# Designing a nanobody against ATP synthase subunit delta

The target is subunit delta of ATP synthase from Kocuria rhizophila, part of the enzyme that makes ATP. The site is a mostly helical surface, together with nearby loops, that mixes hydrophobic, polar and charged side chains. Nothing here has been measured: every structure and every effect on binding comes from a computer model.

Target sequence: MAEASNEPYRPLTVDVDRWAAAATPEIAHQLFEIVDIVDANGALRRALTDPSRSGEDRARLVHTLLDGRANEVAVDIVAELASQRSATERQLGDGIERTAVLVAAAAAENRGGGHALEALVDDLIRFKSMLDRSADVQRAFSDSRASAEAKVTLARRLAHTESDEAALLIERAVSAPRGSLPGRLLEQFAQWVADRQQRWIARVETARPLGEEQLARLQDGLNRLYGRDLKLTTETNPSLVGGLRVQVGEEIIDGSLTHRLGQLQQRIGA

Starting nanobody: QVQLQESGGGLVQAGGSLRLSCAASGSISNIRFVGWYRQAPGKQREFVAISSSSIKIYAGSVKGRFTISRDNAKNTVYLQMNSLEPEDTAVYYCNVKRNGKQYWGQGTQVTVSA

This is the structural model for those sequences.
């Protein structure tokens, strides 16, 4: 948790979609283990966040330490985060933590699409709600004398999750809150997963309703363009110039996508 | 509440090997993060090797020569040190982390002669 300060604080970020196809719960787990290593070793943390080194030198240090020792994807993520300028020594660990959550979300998505992401958020929120309603449970997870394993065991008894991703994130929040409270951390994890869900929605406006076959071709073209499966939501807008508008996150695509889809259709021989 | 006791240090000729042990006592079934550090005379303590459940990392000066391992049934952490060099001369410390607290052993002296 960032110290009390008037300056804005944000974790370091990377574009998780660069690695999303390879995401697994094990990669997320290794990212959390790397957070623990960085937190426990001040000299290492200072070397990886040293502003007097170039970002390239910090990334090279990550590879020197972790190549052959952790999953290649986890190493690449940590190296990219370390290459960025940190305002505080804590910021790297916070960035790795956030990225681990997003990798867990991508892993759930690989397993079960948007429904798996919704279930992940639901599991996190449900566990937080249970925690909020019980002072006894809050005290158990806040007890510094209890082992991390004891807290994980308790969380497994209390949580009713059906996914490895949900179990991983709940167990992490209760056993390694890193100066935060478990409930606050669960809410933060849920928010990061939910933010990713909105990037999966493609809002499609058309002048006239699309037929099933047209929608399938649009879906395929958009999936290829973004490199992932998108959930299309459609709206009809008779006043739309150009016939088609698509919004994915903050990006808006118009007429040029329709042209590209037409070109693809011609190449396939339709 | 974790007590750590290192052993296995001593005098060895360059090119030789030593195996350090760190025996932990008390309720340590929950130790998931262990490390070895060293401090040469007149220098700051530096990390040598760190192990979590699936990741092991090493200082560049010892990579390829040293291996950290653990035996959870015996609650013991090991550091196998091969191809020792005089620059490896230092007091070696075992370290574990539990619930945000760090625990250190008293250290064991390793001296590598030319």
């Amino acid at each position: 948790m960032a110290e009390a300060s008037n300056e804005p604080y944000r974790p370091l970020t990377v574009d998780v979609d660069r690695w999303a196809a390879a995401a697994t719960p094990e990669i997320a787990h290794q990212l959390f283990e790397i957070v623990d290593i960085v937190d426990a070793n001040g000299a290492l943390r200072r070397a990886l966040t040293d502003p007097s080194r170039s970002g390239e030198d910090r990334a090279r240090l990550v590879h020197t330490l972790l190549d052959g020792r952790a999953n290649e994807v986890a190493v690449d993520i940590v190296a990219e985060l370390a290459s960025q300028r940190s305002a505080t020594e804590r910021q790297l660990g916070d960035g790795i933590e956030r990225t681990a959550v997003l990798v867990a979300a991508a892993a759930a998505e690989n397993r079960g699409g948007g429904h798996a992401l919704e279930a992940l958020v639901d599991d996190l929120i449900r566990f937080k709600s249970m925690l909020d309603r019980s002072a006894d449970v809050q005290r158990a997870f806040s007890d510094s004398r209890a082992s991390a394993e004891a807290k994980v065991t308790l969380a497994r008894r209390l949580a009713h999750t059906e996914s490895d991703e949900a179990a991983l994130l709940i167990e992490r929040a209760v056993s390694a809150p890193r100066g935060s409270l478990p409930g606050r951390l669960l809410e933060q994890f849920a928010q990061w997963v939910a933010d990713r869900q909105q990037r999966w929605i493609a809002r499609v406006e058309t002048a006239r309703p699309l037929g099933e076959e047209q929608l399938a071709r649009l879906q395929d073209g958009l999936n290829r363009l973004y490199g992932r499966d998108l959930k299309l939501t459609t709206e009809t807008n008779p006043s739309l110039v150009g016939g088609l508008r698509v919004q994915v996150g903050e990006e808006i695509i118009d007429g040029s996508l329709t042209h590209r889809l037409g070109q693809l259709q011609q190449r396939i021989g339709a | 509440q974790v007590q750590l006791q290192e052993s296995g240090g001593g005098l060895v000729q360059a090119g030789g090997s030593l195996r350090l042990s760190c025996a932990a006592s008390g309720s340590i079934s929950n130790i998931r993060f262990v490390g070895w550090y060293r401090q040469a005379p007149g220098k700051q303590r530096e990390f040598v090797a760190i192990s979590s459940s699936s990741i092991k990392i090493y200082a560049g000066s010892v990579k390829g020569r040293f291996t950290i391992s653990r035996d959870n049934a015996k609650n013991t952490v090991y550091l196998q040190m091969n191809s020792l060099e005089p620059e490896d001369t230092a007091v070696y410390y075992c370290n574990v982390k539990r619930n945000g607290k760090q625990y250190w052993g008293q250290g064991t002296q390793v001296t590598v002669s030319a």

Residues are numbered sequentially along each chain, without an antibody numbering scheme. At the start, the binder's CDR2 loop lies against the target's helix around Glu33 and Ile37, while CDR1 and CDR3 also reach the stretch from Ala146 to Glu149. Each mutant is made from the working design, the best so far, and compared with it.

Mutant 1. What does lysine in place of Ser29 do in the binder's CDR1? Prediction: affinity is about unchanged, so the working design stays. Ser29 only grazes the target's Glu149, and the lysine finds no steady partner despite its complementary charge. The binder's Gln102 also loses its hydrogen bond to the backbone of target Ala40.

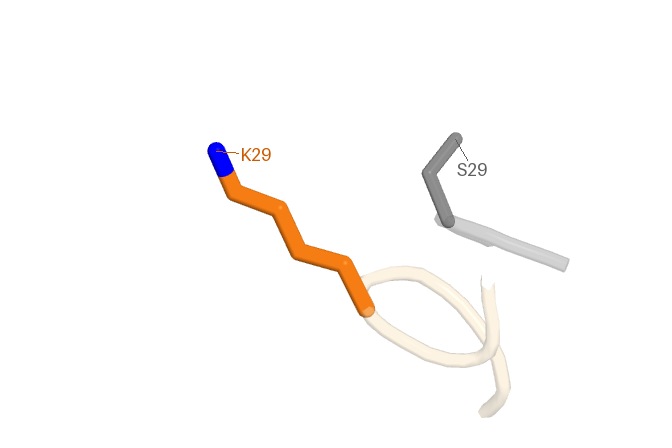
Lysine in place of Ser29, with the old binder laid onto the new pose, the old side chain gray and the new one orange; target residues would be blue, but none is near enough to draw. Dashes in these pictures mark polar contacts in a single prediction; some don't hold up in repeat predictions, and the text doesn't count them.

Mutant 2. What about glycine in place of Phe33, asparagine in place of Ser52 and valine in place of Lys56? Prediction: this mutant binds worse and is dropped. Phe33 had rested on the target's Ile37 and Ala40, Ser52 had hydrogen-bonded to its Glu33, and Lys56 had brushed its Arg69. The model can no longer place the binder reliably, and no one mutation can be blamed.

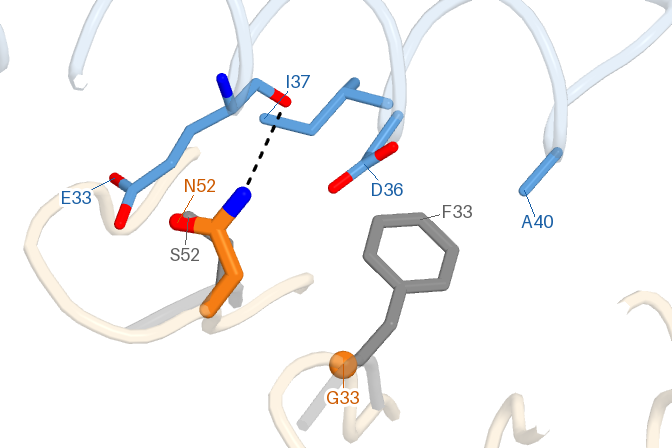
Asparagine in place of Ser52 and glycine in place of Phe33, with target Glu33, Asp36, Ile37 and Ala40.

Mutant 3. How does arginine in place of Ile57 fare in CDR2? Prediction: affinity decreases, and Ile57 stays. It lightly touches the target's Ile37, Leu44, Leu65 and Leu66, whereas the mutant has no dependable pose. A long, charged side chain probably suits this greasy patch poorly.

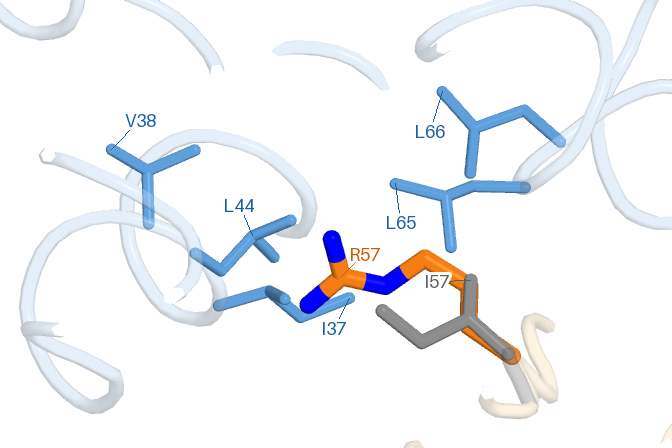
Arginine in place of Ile57, laid onto the earlier pose, with target Ile37, Leu44, Leu65 and Leu66.

Mutant 4. What happens with threonine in place of Ile55, also in CDR2? Prediction: the nanobody is less likely to bind, so the mutation is set aside. Ile55 nestles among the target's Gln30, Ile34, Ile37 and Ala70. With threonine the binding position becomes uncertain, perhaps because a smaller, more polar side chain fills that space less well.

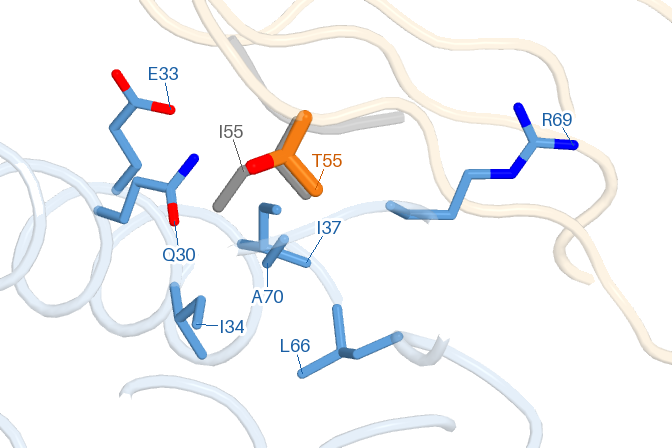
Threonine in place of Ile55, laid onto the earlier pose, with target Gln30, Ile34, Ile37 and Ala70.

Mutant 5. Does tryptophan in place of Lys97, in CDR3, make a difference? Prediction: binding is much the same, and Lys97 remains. The lysine skims the target's Asp39 and Ala40, while the tryptophan sits more fully against Ala40. That extra packing brings no evident benefit.

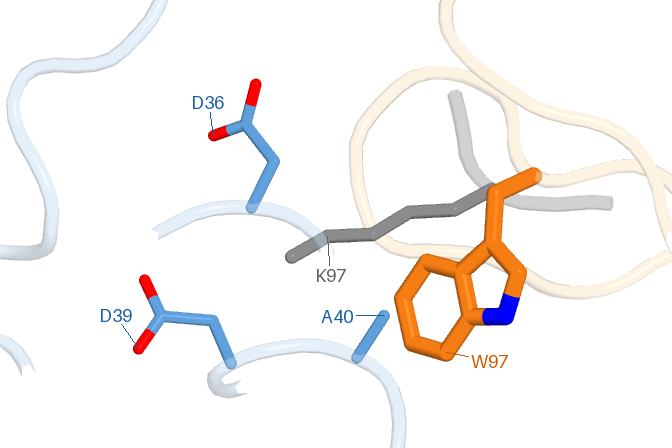
Tryptophan in place of Lys97, with target Asp36, Asp39 and Ala40.

Mutant 6. How does CDR2 respond to lysine in place of Ser52, alanine in place of Ser53 and tryptophan in place of Tyr58? Prediction: it binds worse, and none is kept. Both serines had hydrogen-bonded to the target's Glu33, and Tyr58 had leaned on its Arg69. No trustworthy pose emerges. Losing the two hydroxyls is a plausible cause, but the tryptophan could contribute too.

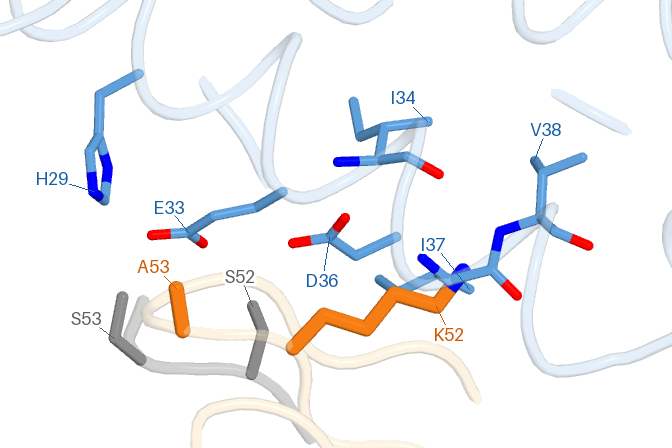
Lysine in place of Ser52 and alanine in place of Ser53, laid onto the earlier pose, with target His29, Glu33 and Ile37.

Mutant 7. What about tyrosine in place of Ile55? Prediction: affinity falls, so isoleucine stays. The model cannot settle on a pose to replace the packing around the target's Ile34 and Ile37. Taken with threonine, this suggests a space that favors a medium-sized, nonpolar side chain.

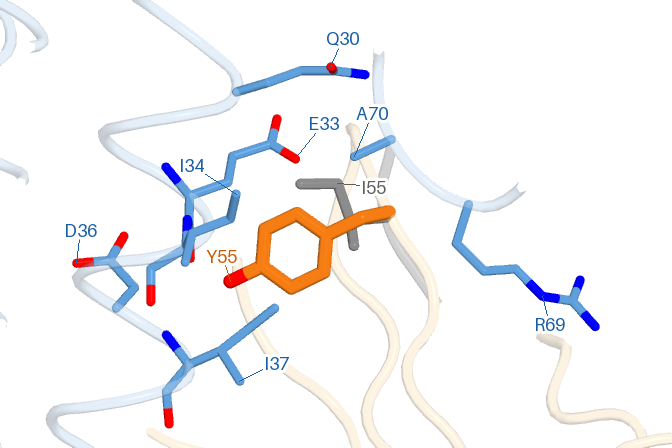
Tyrosine in place of Ile55, laid onto the earlier pose, with target Gln30, Ile34, Ile37 and Ala70.

Mutant 8. What does aspartate in place of Asn30 do in CDR1? Prediction: this mutant binds better and becomes the working design. Asn30 lay against the target's Glu149, and the aspartate adds contact with Ser147, which the binder's Asn99 gives up. The binder's Ser54 gains a hydrogen bond to target Gln30. Since the aspartate also brings negative charge close to Glu149, the contacts explain the gain only in part.

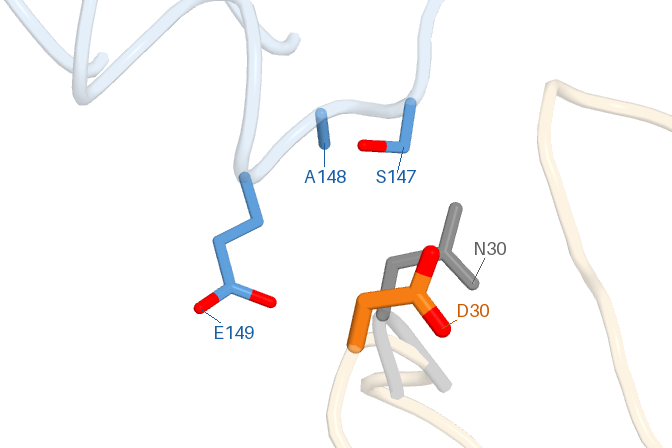
Aspartate in place of Asn30, with target Ser147, Ala148 and Glu149.

Mutant 9. With Asp30 next door, how does lysine in place of Ser29 behave? Prediction: the nanobody is less likely to bind, and Ser29 is retained. Like the serine, the lysine hardly reaches the target's Glu149, and the hydrogen bond from the binder's Ser54 to target Gln30 disappears. Being near an opposite charge does not guarantee a salt bridge.

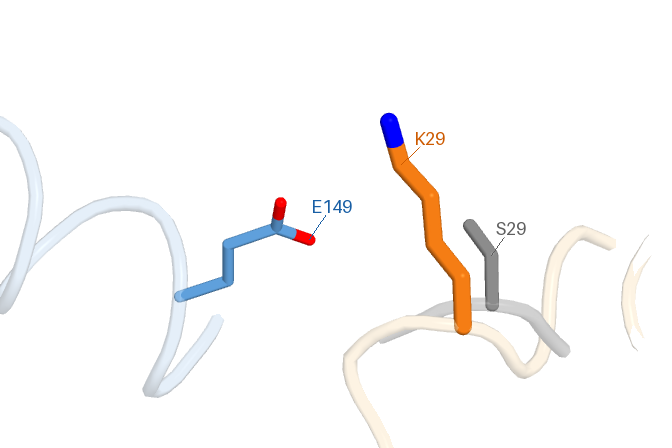
Lysine in place of Ser29, with target Glu149.

Mutant 10. What follows from arginine in place of Ser29, valine in place of Ile50 and threonine in place of Ile55? Prediction: affinity decreases sharply, and the mutant is discarded. Ser29 had grazed the target's Glu149, Ile50 had met its Asn41, and Ile55 had packed around its Ile34 and Ile37. The pose is now unreliable. The threonine is a suspect, having already done harm alone.

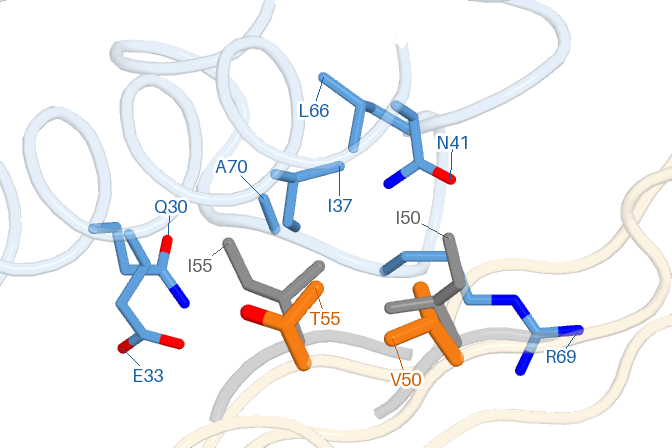
Threonine in place of Ile55 and valine in place of Ile50, laid onto the earlier pose, with target Gln30, Ile37, Asn41 and Ala70.

Mutant 11. How about threonine in place of Ser54, in CDR2? Prediction: affinity increases, making this the working design. Threonine keeps serine's hydrogen bonds to the target's Gln30 and Glu33 and adds packing against Glu33, probably thanks to its methyl group. In CDR3, Asn99 and Gln102 settle against target Ser147 and Ala40. The binder's Arg32 loses a salt bridge with target Asp36 but moves clear of the like-charged Arg172.

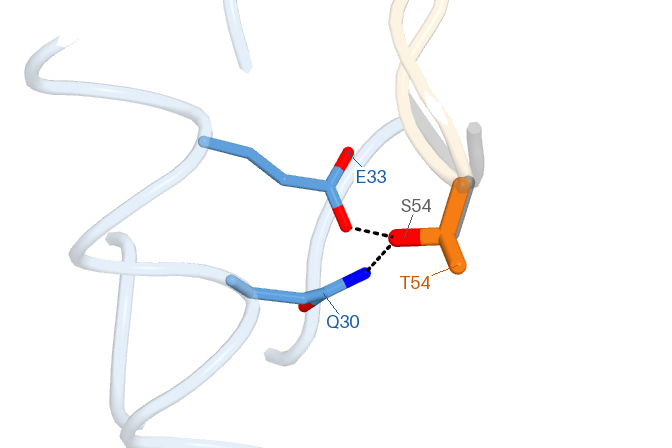
Threonine in place of Ser54, with target Gln30 and Glu33.

Mutant 12. And asparagine in place of Thr54? Prediction: the mutant binds far worse, so Thr54 stays. The hydrogen bonds to the target's Gln30 and Glu33 give way to an uncertain pose. Asparagine can form such bonds too, so the site seems to need the short reach of a serine or threonine hydroxyl.

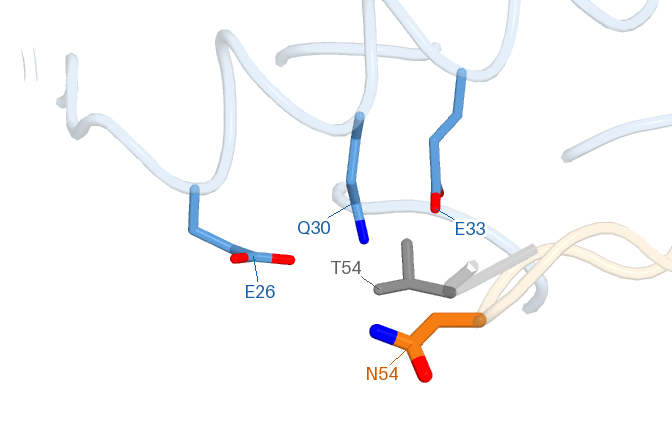
Asparagine in place of Thr54, with target Glu26, Gln30 and Glu33.

Mutant 13. What comes of lysine in place of Phe33, leucine in place of Ser53 and methionine in place of Ile55? Prediction: binding becomes much less likely, and all three are left behind. Phe33 had covered the target's Asp36, Ile37 and Ala40, Ser53 had made a backbone hydrogen bond with its Glu33, and Ile55 had packed nearby. With no credible pose, their effects cannot be separated.

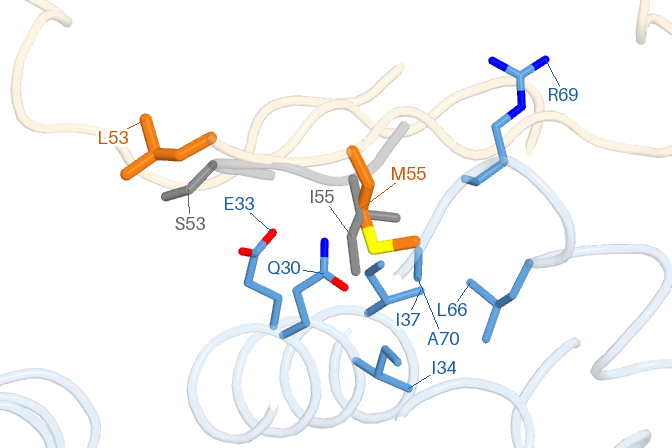
Methionine in place of Ile55 and leucine in place of Ser53, laid onto the earlier pose, with target Gln30, Glu33, Ile34 and Ile37.

Mutant 14. What does asparagine in place of Ser53 do? Prediction: affinity goes down, and serine is kept. The backbone hydrogen bond to the target's Glu33 survives, but the binder's Phe47, Ile50 and Thr54 lose packing on target Asn41, Ile37 and Glu33, respectively. Binder Tyr37 gains a hydrogen bond to Asn41, and Arg32 returns to Asp36 and Arg172. The larger side chain may nudge the whole interface.

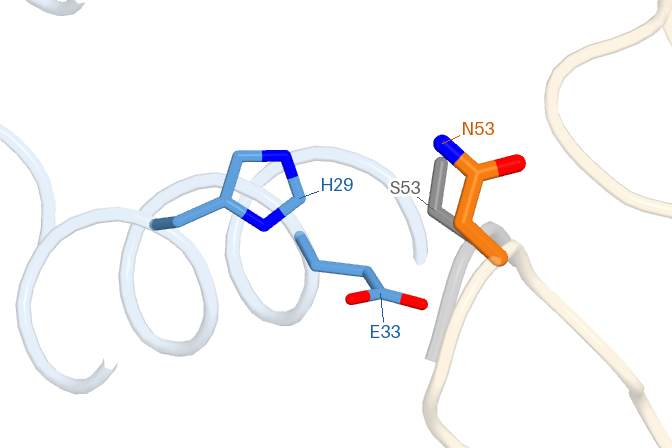
Asparagine in place of Ser53, with target His29 and Glu33.

Mutant 15. How do alanine in place of Ser29, alanine in place of Ser52 and proline in place of Tyr58 fare together? Prediction: the nanobody binds much worse, and the working design stands. Ser29 had made little contact, but Ser52 had bonded to the target's Glu33 and Tyr58 had rested on its Arg69. The model finds no convincing pose. The missing hydroxyl or a backbone strained by proline could be responsible.

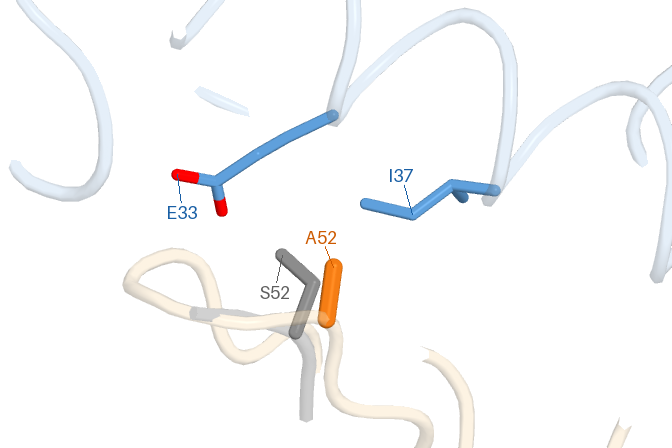
Alanine in place of Ser52, with target Glu33 and Ile37.

Mutant 16. What about leucine in place of Phe33, in CDR1? Prediction: affinity increases greatly, and this becomes the working design. Leucine keeps the packing on the target's Asp36 and Ile37 but lets go of Ala40. The binder's Ser53 and Arg32 gain hydrogen bonds to target Glu33 and Ser175, although Arg32 nears Arg172 and Asn99 leaves Ser147. A smaller hydrophobic side chain may let its neighbors seat better.

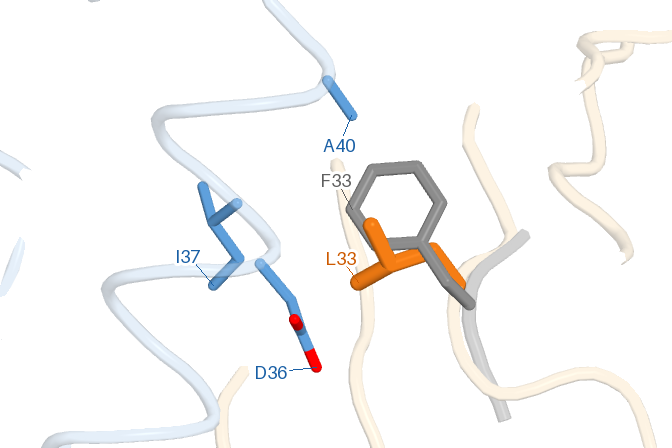
Leucine in place of Phe33, with target Asp36, Ile37 and Ala40.

Mutant 17. What happens with lysine in place of Ser29, alanine in place of Ile31 and leucine in place of Lys97? Prediction: the mutant is more likely to bind, and all three carry forward. Lys29 now forms a salt bridge with the target's Glu149. Position 31 has no steady contact before or after, and Leu97 touches target Ala40 more lightly than lysine did. The binder's Asp30 bonds to the backbone of target Ala148 and its Arg32 pairs with Asp36, while a few hydrogen bonds to Glu33 and Ser175 go. Lys29 alone never helped on earlier designs, so the credit belongs to the combination.

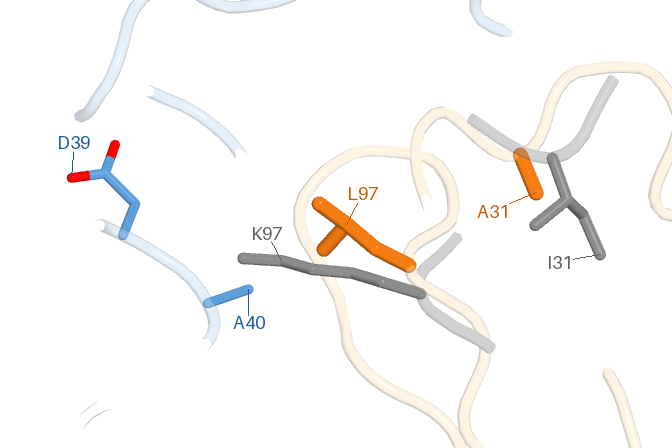
Leucine in place of Lys97 and alanine in place of Ile31, with target Asp39 and Ala40.

Mutant 17 is the best design overall, with a confidently modelled interface, and it is predicted to bind far better than the start. It carries Lys29, Asp30, Ala31, Leu33, Thr54 and Leu97.

Final nanobody: QVQLQESGGGLVQAGGSLRLSCAASGSIKDARLVGWYRQAPGKQREFVAISSSTIKIYAGSVKGRFTISRDNAKNTVYLQMNSLEPEDTAVYYCNVLRNGKQYWGQGTQVTVSA

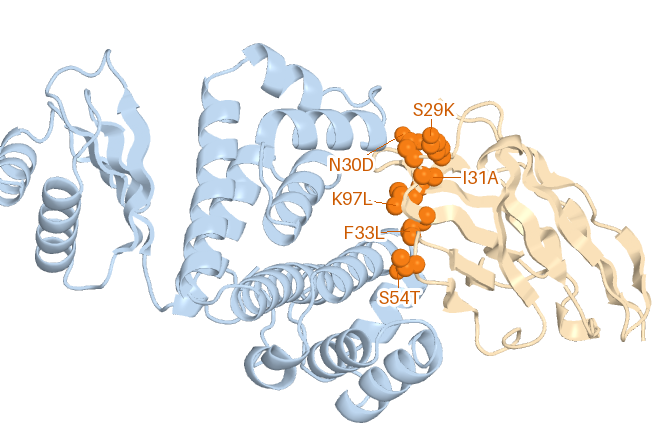
The final complex, with the target pale blue, the binder pale orange and the side chains that differ from the start as orange spheres.

What does this target want from a binder? The predictions favor small hydroxyl side chains at binder positions 52 to 54, gathered around the target's Glu33, with threonine at 54 also reaching Gln30. Beside the target's Ile37 they favor medium-sized hydrophobic residues: leucine at binder position 33 and isoleucine at 55 and 57. Aspartate is preferred at binder position 30, near the target's Ser147 to Glu149, while lysine at 29 pairs with Glu149 only in the final combination. The binder's Arg32, Tyr58 and Asn99 add contacts with target Asp36, Arg69 and the loop around Ala146, though none is tested alone.

The predictions argue against asparagine at binder position 53 or 54, threonine or tyrosine at 55, and arginine at 57. Every mutant that replaces Ser52 is also predicted to bind worse, though each carries other mutations too.